# Mutations at a binder's interface with pyridoxine/pyridoxamine 5'-phosphate oxidase

A glutamine in a loop of the target, pyridoxine/pyridoxamine 5'-phosphate oxidase from Ruminiclostridium, meets several residues of a 77-residue minibinder at once. All structures and binding effects described here are computed, and none has been measured.

Target sequence: MSIDKEEIKVYLNNSKTLALATVNEAGEPDIRTLGGYGVSGLEVYFATAKESNKVKQLESNNEVAVLFQHENQTIPDFVNVTLYGRALLTEGDDLGAGRQAILQRRPQLSSAIHNHNIYRIKTERIKVLDFKASEPAERVNTITL

Starting binder: VTEEVLLYDNPDLGVRVIARRRSPSRVDITVEYRDRDDGRWREFVTYSLNPRPGETPEEIAFFLDLGDVIAAVARRR

Predicted starting complex, target first:
């Protein structure tokens, strides 16, 4: 995968899950997979239960990292994408847009999503690992936004 | 009509997750805890999912972040 933004968007949208890393109140990492997300440009909306520990973590520290890695890849046909940024609680029109982005991928959430916080990850930096690049030096690329 | 599916059960934590199909288009996912005072199972939260035809509760429960909810329930009891 190149640094092409459209290829990155397609990759993010076609992943089954993402892995979301957060920082807890003690400054320690925490991580989990999420299937309930949607993509808008190079930004990501995800849904989480209001009772989830990550809600308090994000109130304390909104810095996040997100890994997208498709299942069943074999070298050299291997790609992953990491986003770095901040998770912002959505309100108003942004909340509606976030719900729609998520429901486009996961219509099964049409009822449950209304009981969830919707966060927008404002992406600041993207790292792409792509083993298909012929030159080893081109297999890891970073974009700062 | 419907079979309950036990998606998660941890007796030591006193937390379980049960899926109940209410109709072809509705599955209720309930997170329950065992009350330490009386030993009864109590509902913490229920999420309603809307499966596509042929989808199982196990397949679609994946779209919820139940792990963090389970952890939150265990800490708040």
């Amino acid at each position: 995968m190149s640094i092409d933004k459209e290829e990155i968007k397609v990759y993010l949208n076609n992943s089954k899950t993402l892995a979301l890393a957060t920082v807890n109140e003690a400054g320690e990492p925490d991580i989990r997979t999420l299937g309930g997300y949607g993509v808008s440009g190079l930004e990501v909306y995800f849904a989480t239960a209001k009772e989830s520990n990550k809600v308090k973590q994000l109130e304390s520290n909104n810095e996040v990292a997100v890994l997208f890695q498709h299942e069943n890849q074999t070298i050299p046909d291997f790609v992953n994408v990491t986003l770095y940024g901040r998770a912002l609680l959505t309100e108003g029109d942004d909340l509606g847009a976030g719900r729609q982005a998520i429901l486009q991928r996961r219509p099964q959430l049409s009822s449950a999503i209304h009981n969830h916080n919707i966060y927008r990850i404002k992406t600041e930096r993207i790292k792409v690992l792509d083993f298909k690049a012929s030159e080893p030096a081109e297999r890891v690329n970073t974009i700062t936004l | 009509v419907t079979e309950e599916v036990l998606l998660y059960d941890n007796p030591d934590l006193g937390v379980r997750v049960i899926a109940r199909r209410r109709s072809p288009s509705r599955v209720d996912i309930t997170v329950e805890y065992r009350d330490r005072d009386d030993g009864r199972w109590r509902e913490f939260v229920t999420y309603s999912l809307n499966p596509r035809p042929g989808e199982t509760p196990e397949e679609i429960a994946f779209f919820l972040d139940l792990g963090d909810v389970i952890a939150a329930v265990a800490r708040r009891r």

That glutamine is Q108, initially contacted by the binder's N50, E55 and F63. Elsewhere, the binder's fourth strand runs past target E51, A112 and H116, while binder D65 and D68 form salt bridges with target K54. Each design mutates the incumbent, the best binder so far, and is compared with it.

## 1. N50H and R52L

Against the target, the N50H/R52L variant is predicted to outperform the starting binder. H50 preserves the backbone hydrogen bond to target Q108 and a bond to S111, though it loses the one to S110. Where R52 lay against target P107, L52 rests on Q108. Either mutation could account for the gain, and both are carried forward.

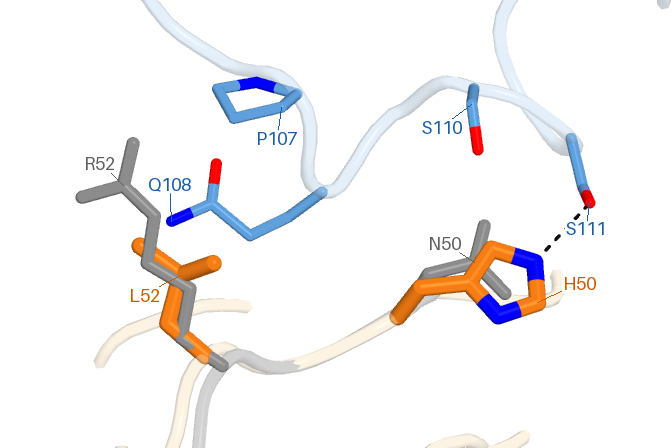
N50H and R52L beside target P107, Q108, S110 and S111, with old side chains in gray, new ones in orange and target residues in blue. The close-ups each come from a single predicted structure, whose polar contacts are dashed; some don't hold up in repeat predictions, and the text doesn't count them.

## 2. E55K and A72M

After E55K and A72M, the binder is expected to bind far more loosely. E55 hydrogen-bonded to target Q108, whereas K55 finds no stable partner, and binder F63 loses its packing with target Q108 and L109. M72 makes fuller contact with target E51 and N53 than alanine did. The disturbance around Q108 is a plausible cause, but the mutations are not separated.

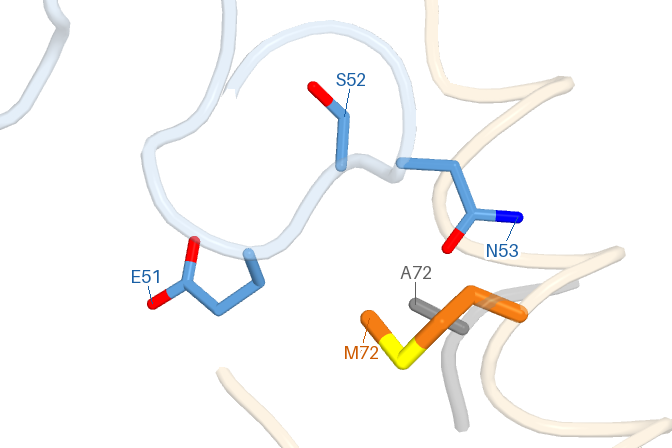
A72M beside target E51, S52 and N53.

## 3. H50F

Applied to the incumbent, H50F is predicted to be detrimental to binding. Phenylalanine retains the backbone bond to target Q108 and still touches S111, but it cannot reproduce histidine's hydrogen bond to that serine. Bonds to target E51 and S52 also lapse elsewhere. A polar group appears useful at this loop position.

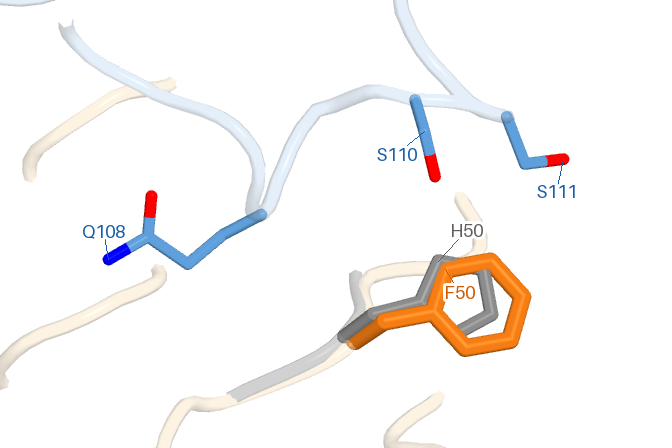
H50F beside target Q108, S110 and S111.

## 4. V45R

With V45R, the binder is modelled as binding about as readily as before. Valine only grazed target E51, and arginine forms a salt bridge with it. However, binder Y47 loses its bond to the same glutamate, and contacts with target K16 and R32 disappear. These changes may cancel out, and the incumbent stays.

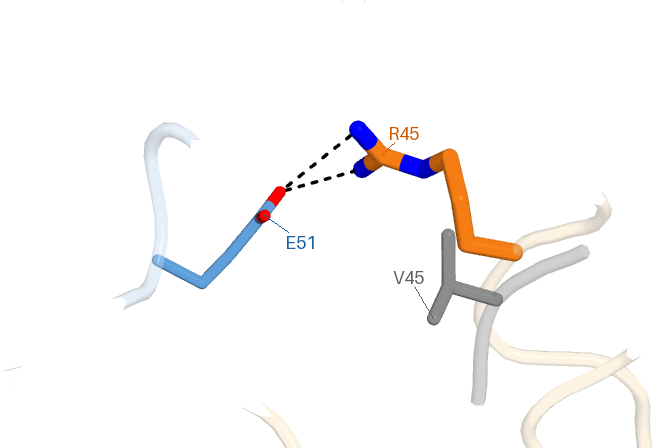
V45R beside target E51.

## 5. E55A

E55A leaves a much weaker binder in the predictions. Alanine lacks both the reach and the carboxylate with which E55 engaged target Q108. The variant cannot be placed reliably on the target, so its contacts are unknown. Still, this single mutation suggests that the acidic side chain matters, and it offers a likely explanation for design 2.

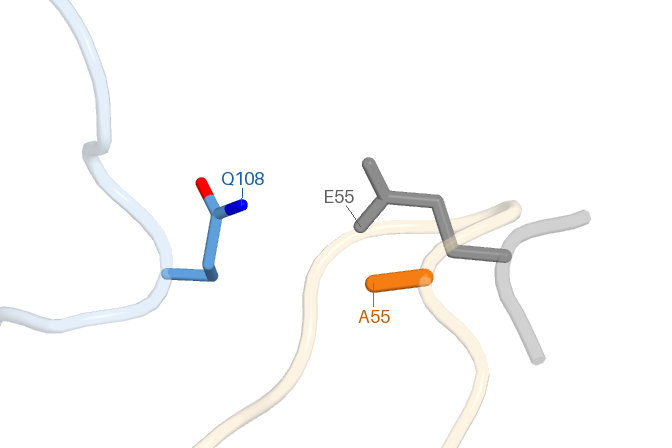
E55A beside target Q108.

## 6. F44M and L64Y

The F44M/L64Y variant, set against the incumbent, is a weaker binder by prediction. M44 lies against target E51 as phenylalanine did. L64 was only marginally in contact with target L109, A112 and H116, while Y64 packs and hydrogen-bonds with H116. Binder D68 loses its bond to target S52, but with several contacts gained, the interface does not clearly explain the decline.

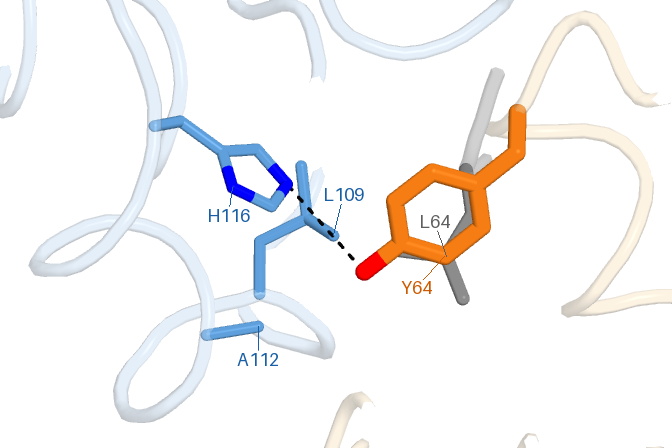
L64Y beside target L109, A112 and H116.

## 7. F63N

The F63N variant is predicted to perform worse than the incumbent. F63, in the binder's first helix, spans target R106, Q108 and L109, and the smaller, polar asparagine reaches only L109. Binder E55 also loses packing with Q108. A broad nonpolar ring probably suits this patch because it covers the leucine and the aliphatic stems of the other two residues.

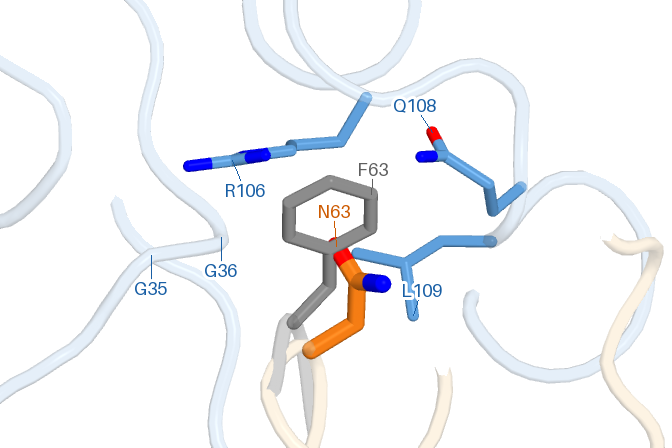
F63N beside target G35, G36, R106, Q108 and L109.

## 8. P51D and F62Y

After P51D and F62Y, binding is expected to be far looser. In the incumbent, P51 brushes target Q108 and F62 rests against target K16 and T17. The variant's position on the target is too uncertain for new contacts to be read. Removing proline may loosen the binder's loop, or the added hydroxyl may fit poorly, but neither mutation can be singled out.

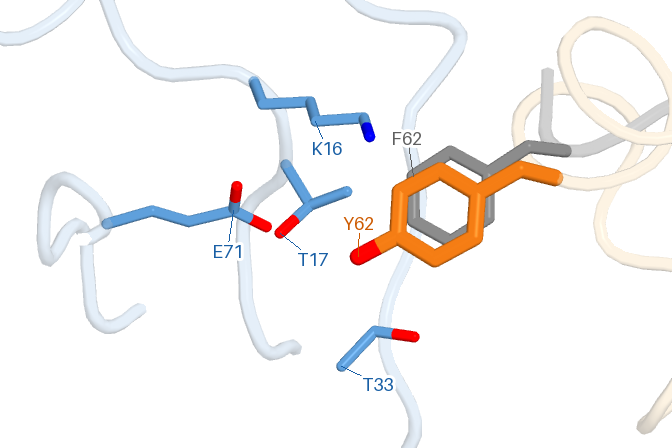
F62Y beside target K16, T17, T33 and E71.

## 9. F62L and D68H

Together, F62L and D68H are predicted to be highly detrimental, and the modelled complex is unreliable. Leucine replaces the ring that met target K16 and T17. Histidine removes a carboxylate from the binder's second helix that paired with target R32 and K54 and hydrogen-bonded to S52. Losing that charge is a reasonable suspect, although the pair does not isolate it.

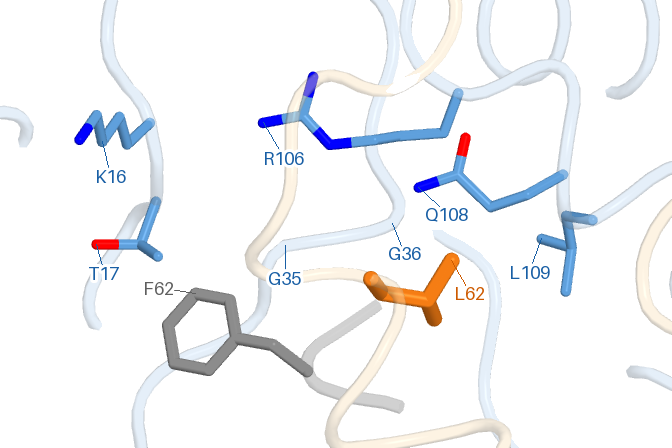
F62L with target K16, T17, G35, G36, R106, Q108 and L109.

## 10. D65H

Carrying D65H, the binder is modelled as binding less readily. D65, in the loop between the binder's helices, touches target L34 and forms a salt bridge with K54. Histidine keeps the L34 contact and adds one with R32, but gives up the bridge. The extra packing seems a poor substitute for a negative charge beside the lysine.

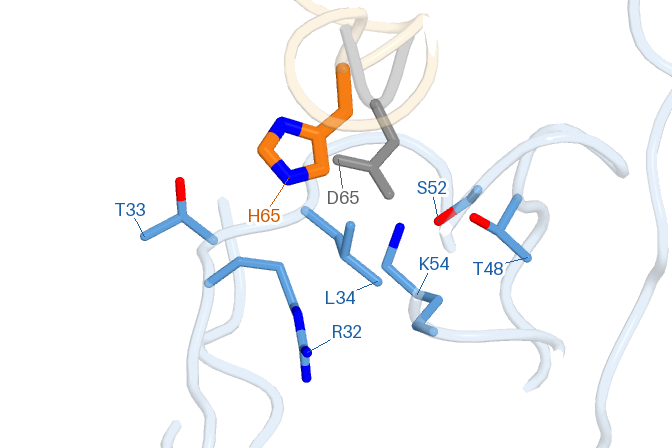
D65H beside target R32, T33, L34, T48, S52 and K54.

## 11. S48M

S48M leaves the binder about equally good in the predictions. This strand position hydrogen-bonds to target A112 through the backbone, which methionine does as well as serine. Since that bond survives and the added contact with target S111 brings no clear benefit, the side chain probably matters little. The mutation is not kept.

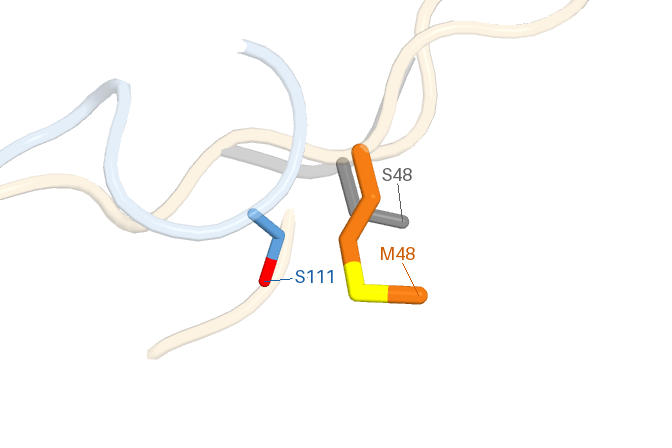
S48M beside target S111.

## 12. Y47F and L52H

Set against the incumbent, the Y47F/L52H variant is predicted to be a weaker binder. F47 nestles against target A49, A112 and H116 but lacks tyrosine's hydrogen bond to E51. H52 adds a bond to target Q108, while binder E55 loses its packing there. The responsible mutation is unclear, particularly as design 4 lost the tyrosine's bond without a net penalty.

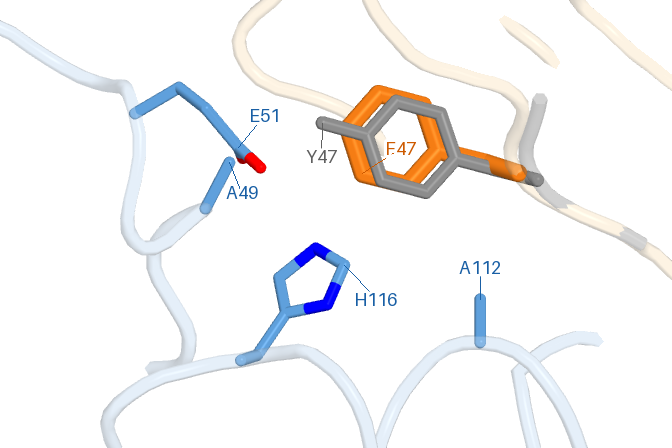
Y47F beside target A49, E51, A112 and H116.

## 13. D68Y

The D68Y variant is predicted to perform far worse than the incumbent, with no dependable placement on the target. A bulky, neutral ring cannot supply aspartate's salt bridges to target R32 and K54, and it may crowd S52. Because this mutation stands alone, it strengthens the inference from design 9 that the position needs a small acidic residue.

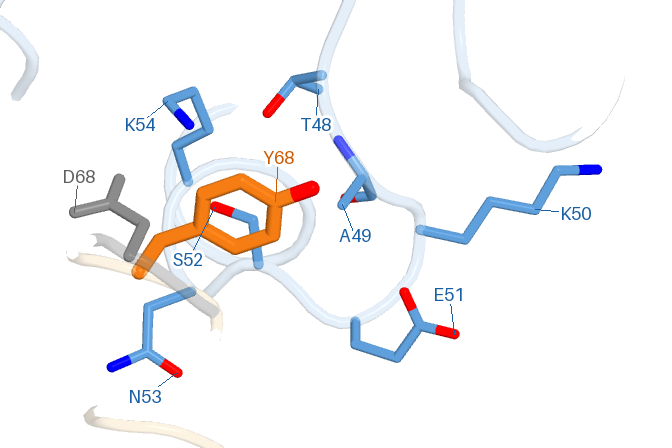
D68Y, laid onto the earlier design's pose, beside target T48, A49, K50, E51, S52, N53 and K54.

## 14. L52D

After L52D, the binder is expected to bind much more loosely. Aspartate exchanges leucine's packing with target Q108 for a hydrogen bond, and binder E55 again loses its packing there. As in design 12, a polar residue at position 52 may compete with E55 for the glutamine, and here the two carboxylates may also repel each other.

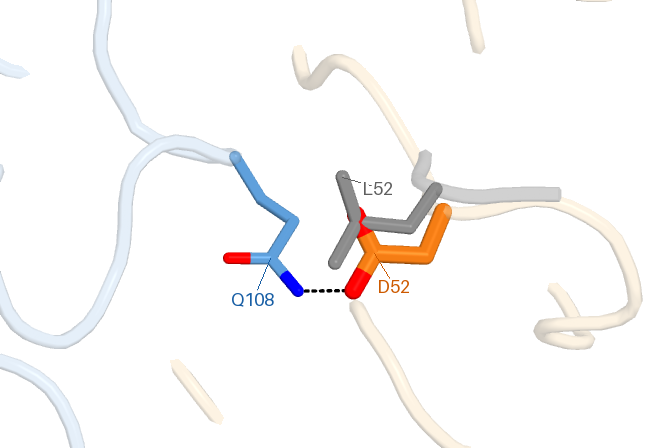
L52D beside target Q108.

## 15. F44H and E55D

Applied together, F44H and E55D are predicted to be beneficial. H44 stays against target E51 and adds a hydrogen bond that phenylalanine could not make. The shorter D55 keeps the bond to target Q108, while binder L52 gains contact with target P107 and binder I60 with Q108. The bond from binder Y47 to target E51 and the bridge from binder D68 to target R32 are lost, so neither seems essential. The credit cannot be divided, and both mutations enter the incumbent.

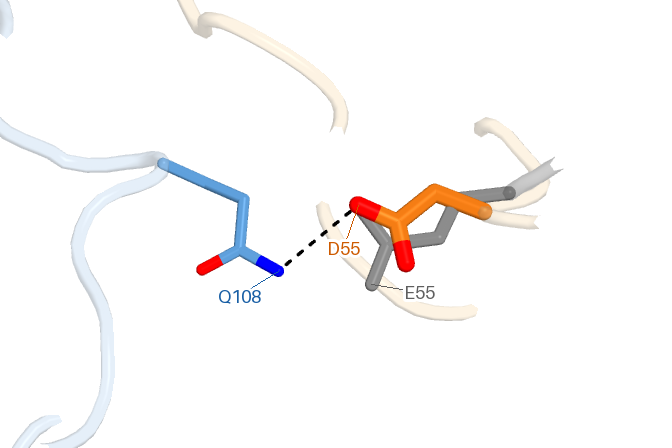
E55D beside target Q108.

## 16. Y47H and L64A

With Y47H and L64A, the binder is modelled as binding far less readily. Y47 sits against target A112, N115 and H116, which the smaller histidine scarcely reaches. A64 gains a backbone hydrogen bond to H116 but lacks leucine's bulk. Shrinking both side chains probably leaves this patch poorly covered, though their separate effects are unknown.

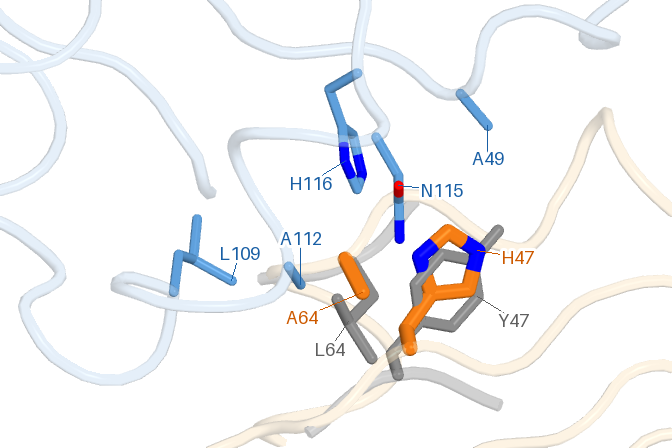
Y47H and L64A beside target A49, L109, A112, N115 and H116.

## 17. D65W

D65W leaves a much weaker predicted binder, whose orientation on the target is uncertain. In the incumbent, D65 touches target L34, hydrogen-bonds to T48 and pairs with K54. Tryptophan removes the charge, as histidine did in design 10, and its greater bulk may explain the larger penalty.

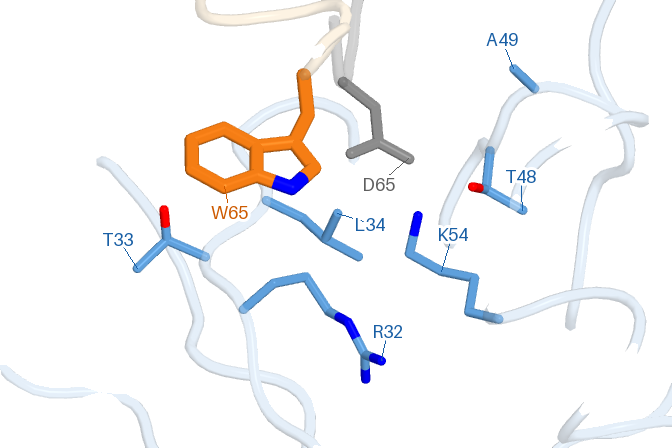
D65W beside target R32, T33, L34, T48, A49 and K54.

## 18. F62R

The F62R variant, set against the incumbent, is predicted to be a stronger binder. Arginine gives up phenylalanine's contacts with target T17 and G35 and puts a positive charge near K16, so its own contacts do not explain the gain. The benefit may be indirect, since binder D65 leaves target L34, settles against T48 and A49, and bonds to the A49 backbone. The mutation is retained.

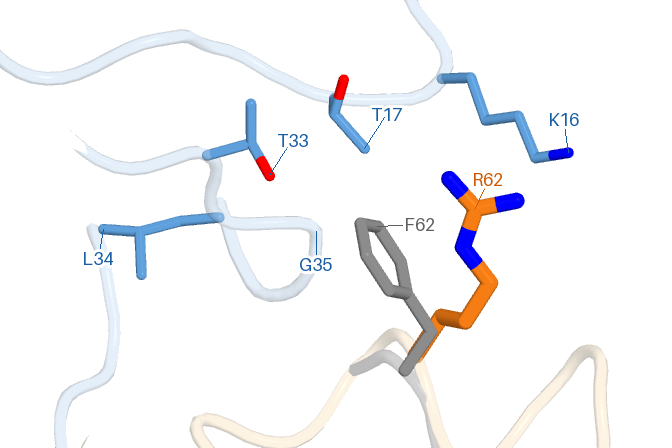
F62R beside target K16, T17, T33, L34 and G35.

## What the target asks of a binder

The best design overall is design 18, which carries F44H, N50H, R52L, E55D and F62R. It is predicted to bind far better than the starting binder, and its interface is modelled with confidence.

Final binder: VTEEVLLYDNPDLGVRVIARRRSPSRVDITVEYRDRDDGRWREHVTYSLHPLPGDTPEEIARFLDLGDVIAAVARRR

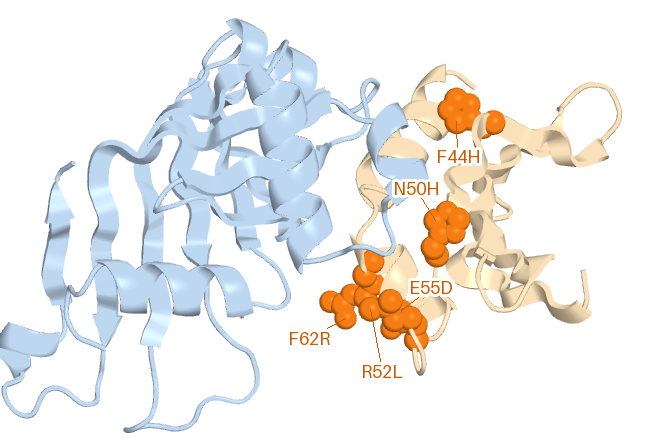
The final complex, with the target in pale blue, the binder in pale orange and the side chains that differ from the start as orange spheres.

Around target Q108, the predictions favor a mixture of hydrogen bonding and nonpolar cover. This means a polar residue at binder position 50 that can bond to target S111, an acid at 55, leucine at 52 and phenylalanine at 63. At target K54, they favor aspartate at both binder positions 65 and 68, where it can also bond to target T48 and S52, respectively.

Support is less direct for a large aromatic residue at binder position 47, facing target A112, N115 and H116, and for histidine at 44, facing target E51, because these were changed only in pairs. Arginine is favored over phenylalanine at binder position 62 for reasons that remain uncertain, and the mutations tried at 45 and 48 make little difference.

The predictions argue against removing the acid at binder position 55, introducing one at 52, or replacing the aspartates at 65 and 68 with rings. An added contact is not sufficient in itself, as several designs gain one while predicted binding stays level or falls.